How do you grip a helical surface that is covered in charges and offers only scattered nonpolar patches? That is the problem at this site on a VRR-NUC domain-containing protein from Mitsuokella, where glutamates, aspartates, lysines and arginines lie among methionines, leucines and aromatic rings. All the structures and outcomes here are computed rather than measured.

Target sequence: MNKLESYMERNLGMVLDEWGCLYLKFVSPGHAGVPDRMILTPGGHVVFVELKQEGKKLRPLQVYWQKTLRRRHFAAFVVSDKDSARKCLGYVNEVLRQEEDAVEKERLDRYDF

Starting binder, an 85-residue minibinder: MTKEERRERERELREEIRLFRKAIRLARRIKRRLVKKKERAAFAGPFGTVAILEALIELFAKLIKELIKESQKIIDELFDVNEEE

Modelled complex:
Amino acid sequence: MNKLESYMERNLGMVLDEWGCLYLKFVSPGHAGVPDRMILTPGGHVVFVELKQEGKKLRPLQVYWQKTLRRRHFAAFVVSDKDSARKCLGYVNEVLRQEEDAVEKERLDRYDF
Amino acid sequence: MTKEERRERERELREEIRLFRKAIRLARRIKRRLVKKKERAAFAGPFGTVAILEALIELFAKLIKELIKESQKIIDELFDVNEEE
């Protein structure tokens, strides 16, 4: 991992940790090009992250996996700078909101009865 | 900035991120409860209660929006502090 990818990984990890998520390395032997990382939310959602140096293109297998995961309705992001990190974290923040809304709705419905 | 000063600033920013996360969660929870109260008031509540609850819901919606904006500025600063390596 180069210096910029390490910097991005470190910063994403710190924010996600404070938000209560797990930020884990993703490895699938025999499947070259899978995303580098998985974000696991408290409510059971998975978000895939490919870390890339700014200005570098995804390799063909990385493109394949990004498309394949999205076709299966998984969120998949490429993070290479602050702007792409912001988009990824914004998506996670919305997932966390939805998870919290679902838990609170269940509480309120149960309490009403 | 020294390495020690950078690490201290990093710790401060992480704490702020945590606090804003907690504040956003709490504000959202209160807003959801206000929405539920409004639904019950519209069904069988006293006159004028719905209007008061609508005002409170809007206040919390604005607060949540601003808390998210401030949290993002703190996150951006965290990324900036660690860029100098």

The binder meets the target with two helices and a trailing loop. Each variant is built from, and compared with, the best design so far, the incumbent. Swaps are always in the binder.

The first variant combines R32D and K36Y in helix 1 with Q72M in helix 2. On the target, R32 rests against E104, K36 forms a salt bridge with D112, and Q72 touches R86. Predicted affinity is about the same, so the starting design stays. D32 sits near the like-charged target D101, while Y36 meets target L108 and hydrogen-bonds to D112, and M72 keeps the old contact. Gains and losses may cancel.

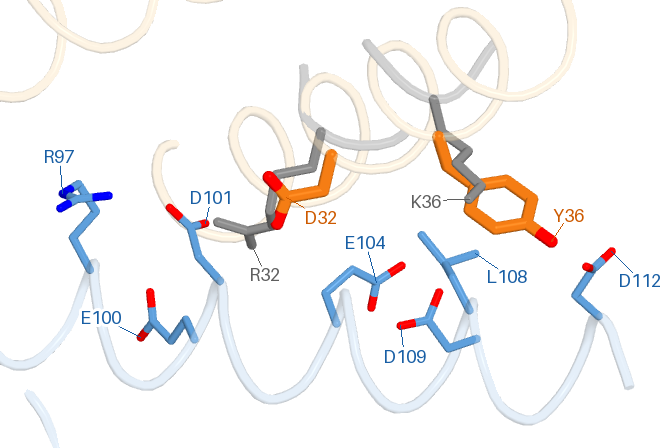
R32D and K36Y near target D101, E104, L108 and D112, with old side chains gray, new ones orange and target residues blue. The close-ups each come from a single predicted structure, whose polar contacts are dashed; a bond that most other predictions lack is treated as absent in the text.

Next come R14Q, D76E and F79E. R14, in helix 1, pairs with target D17 and E18. In helix 2, D76 pairs with target R86, and F79 nestles among target M8, N11, K82 and A85. This variant ranks far lower and has no reliable docked structure. Losing salt bridges and putting a charge where a ring was packed are both plausible causes.

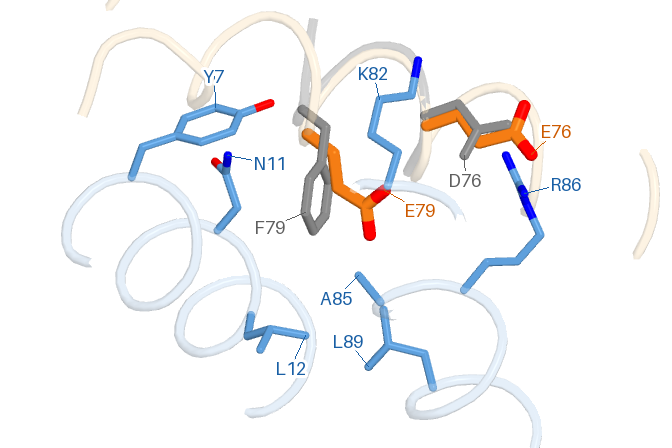
F79E and D76E, laid onto the earlier design's pose, near target N11, K82, A85 and R86.

R7E, R28K and I75L change a helix 1 residue with no lasting target contact, an arginine lying against target R97, and a helix 2 isoleucine touching target V15 and W19. Together they are expected to hurt badly. Two of the swaps look conservative, but without a trustworthy pose the contacts cannot explain the drop.

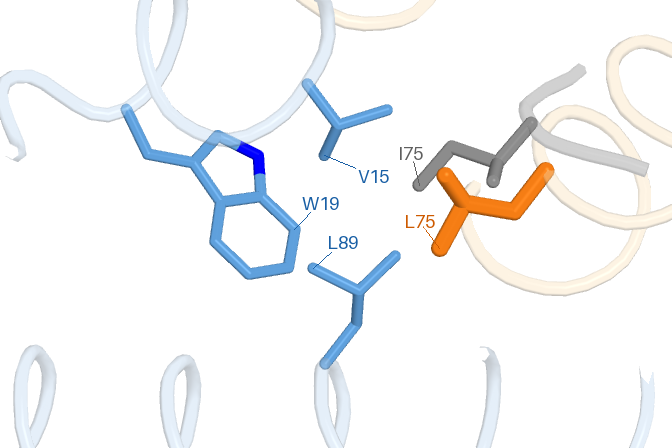
I75L beside target V15, W19 and L89.

R32T and E83Y replace the arginine against target E104 and a loop glutamate against target Y7. Predicted affinity is higher, and both swaps enter the incumbent. T32 hydrogen-bonds to target D101 and touches E104 and K105, while Y83 meets target L4. Elsewhere, binder R28 gains a hydrogen bond to target N93, and binder R33 reaches target L108. A short hydroxyl side chain may let helix 1 settle better, though either swap could be responsible.

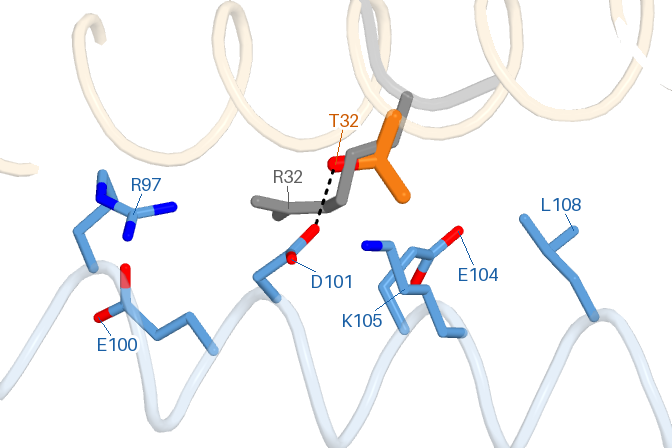
R32T among target D101, E104 and K105.

R14W, R21K and R33H all alter helix 1 arginines that pair with target acids: R14 with D17 and E18, R21 with E100, and R33 with E104. The variant ranks far lower and cannot be placed with confidence. Tryptophan is neutral and histidine mostly so, which makes lost charge pairing a reasonable guess.

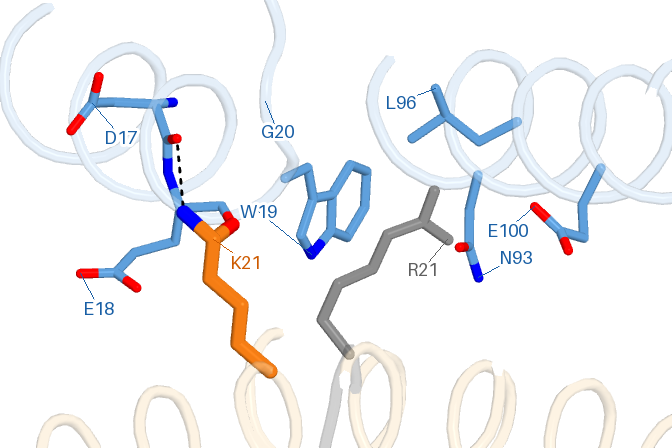
R21K near target W19, L96 and E100.

R21Q comes alone. Besides pairing with target E100, the arginine lies across target W19 and L96. The swap is expected to help and is carried forward. Q21 still touches target W19 and now hydrogen-bonds to both W19 and N93, while binder R25 gains a hydrogen bond to the W19 backbone. Well-placed neutral hydrogen bonds seem to be worth more here than the salt bridge.

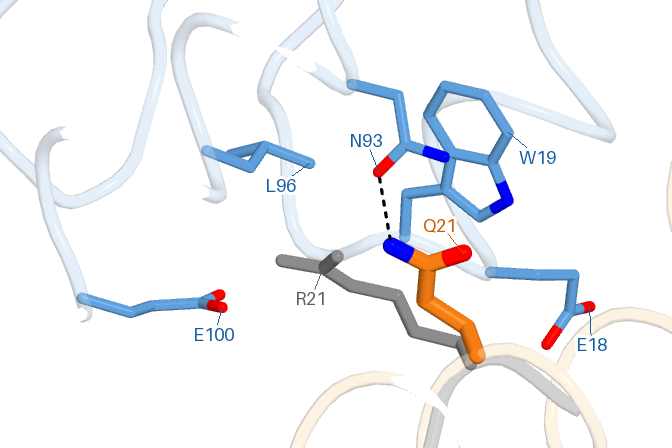
R21Q with target W19, N93 and E100.

I75H and F79Y both fall in helix 2. In the incumbent, I75 touches target V15, and F79 is surrounded by target Y7, M8, N11, K82 and A85. Predicted affinity is much lower, with no dependable pose. Each swap adds a polar group to a packed position, where it may lose its water without finding a partner.

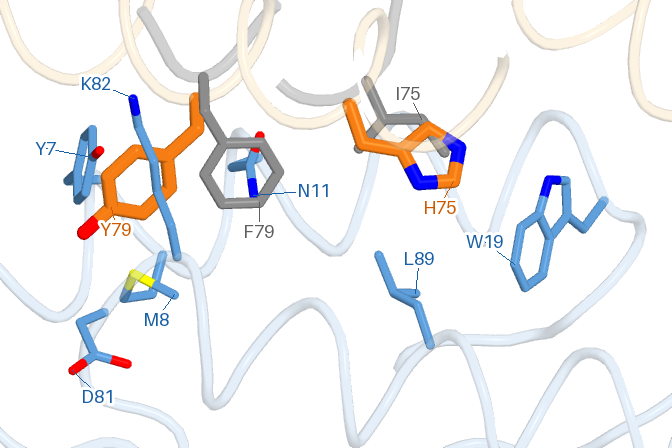
F79Y and I75H near target Y7, M8, N11, W19 and K82.

T32R and Y83K remove the threonine bonded to target D101 and the tyrosine that now leans on target Y7. The pair ranks lower. R32 does form a salt bridge with target D101, and K83 still touches Y7, but binder R28 loses its hydrogen bond to target N93 and binder K36 loses target L108 and D109. The longer side chain at 32 may unsettle its neighbours, although the loop swap could also contribute.

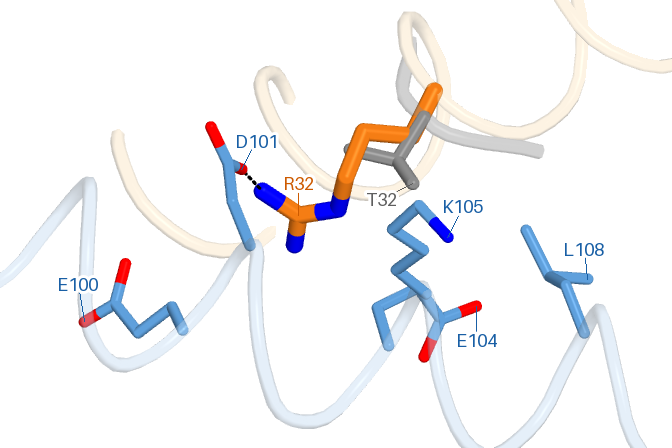
T32R facing target D101, E104 and K105.

Q72E, I75E and L78F change helix 2 residues that touch target R86, V15 and M14, respectively. The combination is expected to hurt a great deal. Locally it looks attractive: E75 hydrogen-bonds to target W19 and pairs with R86, and F78 spreads over target N11, M14 and V15. However, binder Q21 loses its hydrogen bonds and binder F79 loses target A85. Those losses, plus the cost of a carboxylate in a nonpolar patch, may outweigh the new contacts.

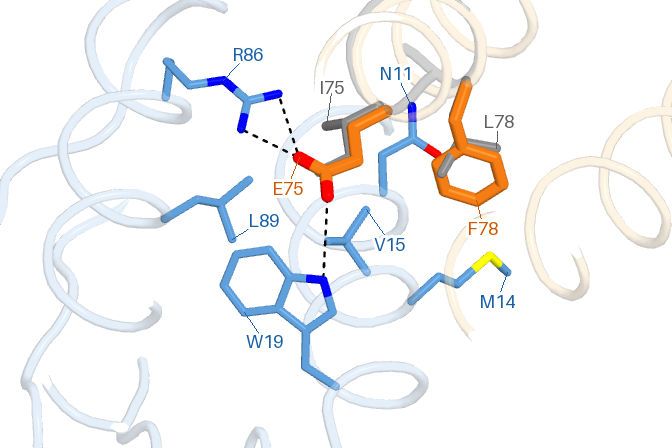
I75E and L78F against target M14, V15, W19 and R86.

R14F and Q72E replace the arginine paired with target D17 and E18 and the glutamine beside target R86. This variant ranks far below the incumbent, and its placement is uncertain. Phenylalanine cannot supply the salt bridges, but Q72E also appeared in the previous variant, so the blame cannot be assigned.

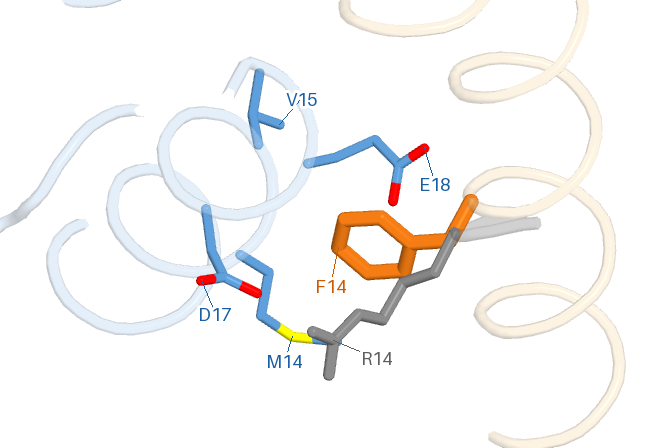
R14F beside target M14, D17 and E18.

Q21L, T32V and F79L act on the glutamine bonded to target W19 and N93, the threonine bonded to target D101, and the ring beside target M8 and A85. Predicted affinity is far lower. The binder shifts: L21 meets target E18, V32 has no stable contact, and L79 touches target Y7, A85 and R86. Binder R14 also loses its salt bridges. The original hydrogen bonds and ring probably help hold the helices in register.

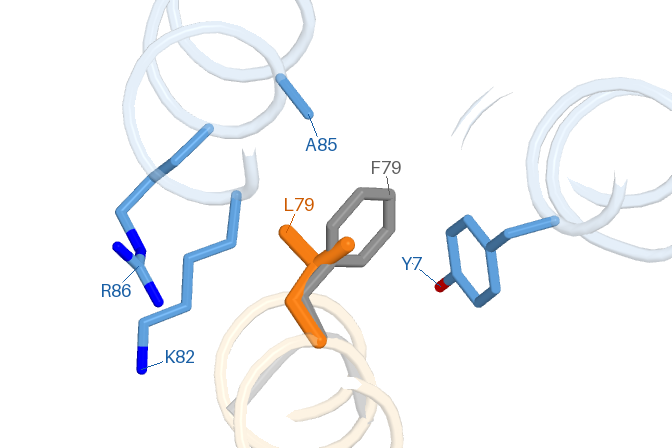
F79L, with the old binder laid onto the new pose, near target Y7, K82, A85 and R86.

R18Y replaces a helix 1 arginine that lies along target E18 and forms a salt bridge with it. The variant ranks lower. Y18 keeps the packing but not the charge pair, which suggests the charge matters, even though binder R29 and D76 gain contacts elsewhere.

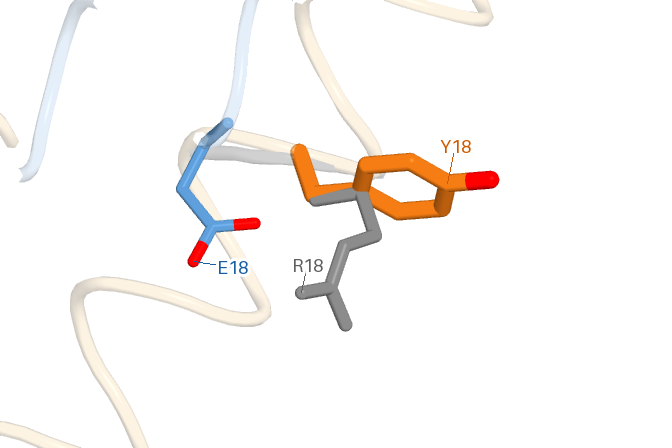
R18Y next to target E18.

Q72M, now by itself, changes the glutamine against target R86. Predicted affinity is essentially unchanged, and the incumbent stays. M72 touches target L89 instead, and binder I75 and D76 gain packing, while binder Q21 loses its hydrogen bond to target W19. This looks like an even trade.

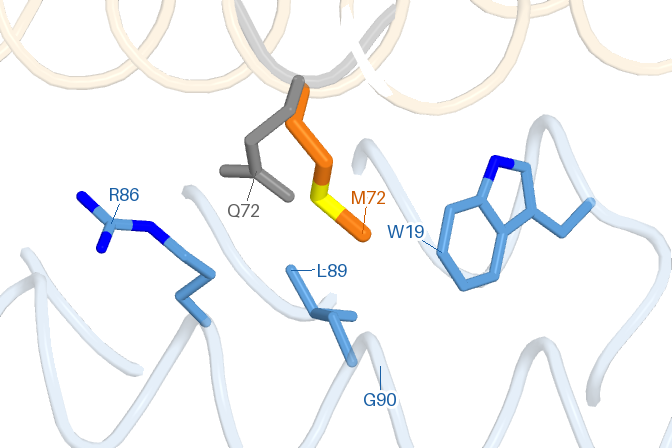
Q72M near target R86 and L89.

K36F removes a lysine that touches target L108 and pairs with D109 and D112. It ranks level with the incumbent and is not kept. F36 lies against target L108 and D112, so ring packing apparently makes up for the salt bridges.

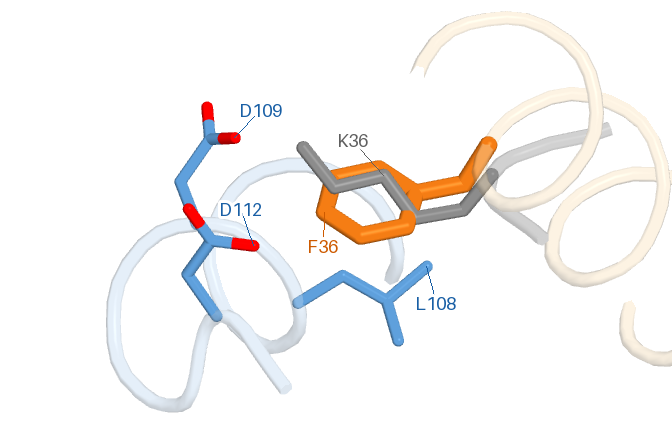
K36F beside target L108, D109 and D112.

Q21E and R33Y replace the glutamine bonded to target W19 and N93 and an arginine that pairs with target E104, close to R107. They are expected to hurt. E21 still touches target W19 but lacks the hydrogen bonds and sits near the like-charged E100. Y33 contacts target L108 and F113 with no salt bridge, and binder T32 loses its bond to target D101. Repulsion at 21 is a likely contributor, though it is not isolated.

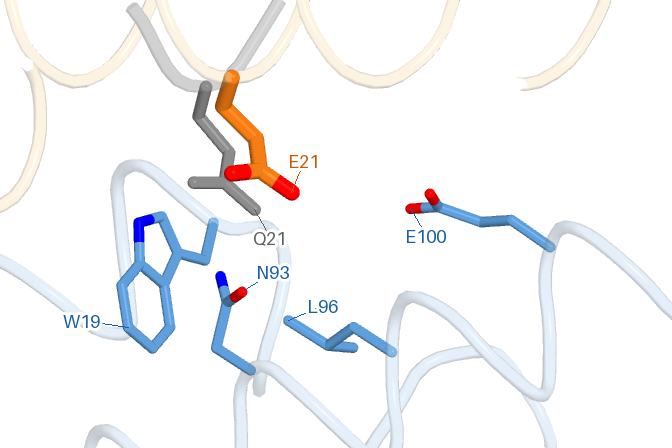
Q21E near target W19, N93 and E100.

R28M, K36F and K37L all sit in helix 1. R28 hydrogen-bonds to target N93 and lies against R97, K36 pairs with target D109 and D112, and K37 makes no lasting contact. The variant ranks higher and becomes the incumbent. M28 lies along target R97 and E100, F36 again meets L108 and D112, and L37 stays off the target. Binder I24 now reaches target R97, and binder R29 pairs with target E100. Since K36F alone made little difference, removing a positive charge beside target R97 is an appealing explanation, but K37L or a combined effect could also matter.

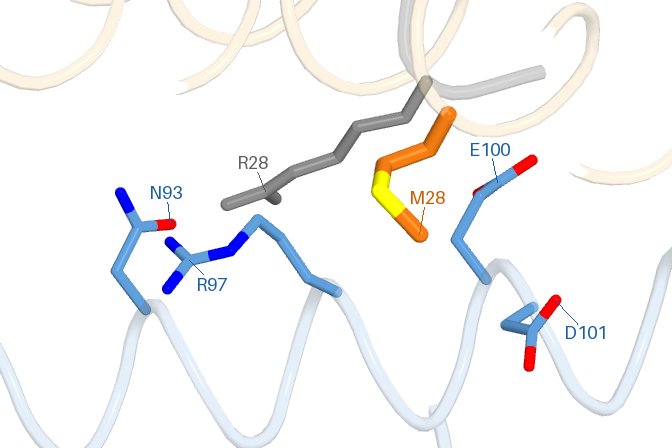
R28M among target N93, R97, E100 and D101.

That variant is the best overall. It carries R21Q, R28M, R32T, K36F, K37L and E83Y, ranks far above the start, and has a confidently predicted interface.

Final sequence: MTKEERRERERELREEIRLFQKAIRLAMRIKTRLVFLKERAAFAGPFGTVAILEALIELFAKLIKELIKESQKIIDELFDVNYEE

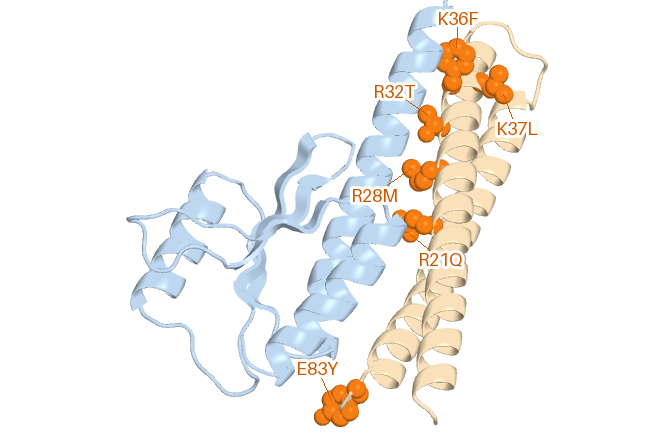
The final complex, with the target pale blue, the binder pale orange and side chains that differ from the start as orange spheres.

For this target, the predictions favor a first helix that matches charge in some places and uses neutral side chains in others. Arginines at binder positions 14 and 18 suit target D17 and E18, with the cleanest evidence at 18. Glutamine at 21 suits target W19 and N93, and is the only gain traced to a single swap. Methionine at 28 and threonine at 32 are favored within combinations, alongside arginines at 29 and 33 that pair with target E100 and E104. Position 36 accepts lysine or phenylalanine.

On helix 2, the predictions favor keeping isoleucine at 75 against target V15 and W19, and phenylalanine at 79 among target M8, L12 and A85. Binder D76 and D80 flank that ring and pair with target R86 and K82, while position 72 accepts glutamine or methionine. Designs rank lower when they add polar groups at 75 or 79, put an acid at 21, or drop the arginine at 14 or 18. Even leucine at 75 or 79 deserves caution, although most of these warnings come from swaps made together.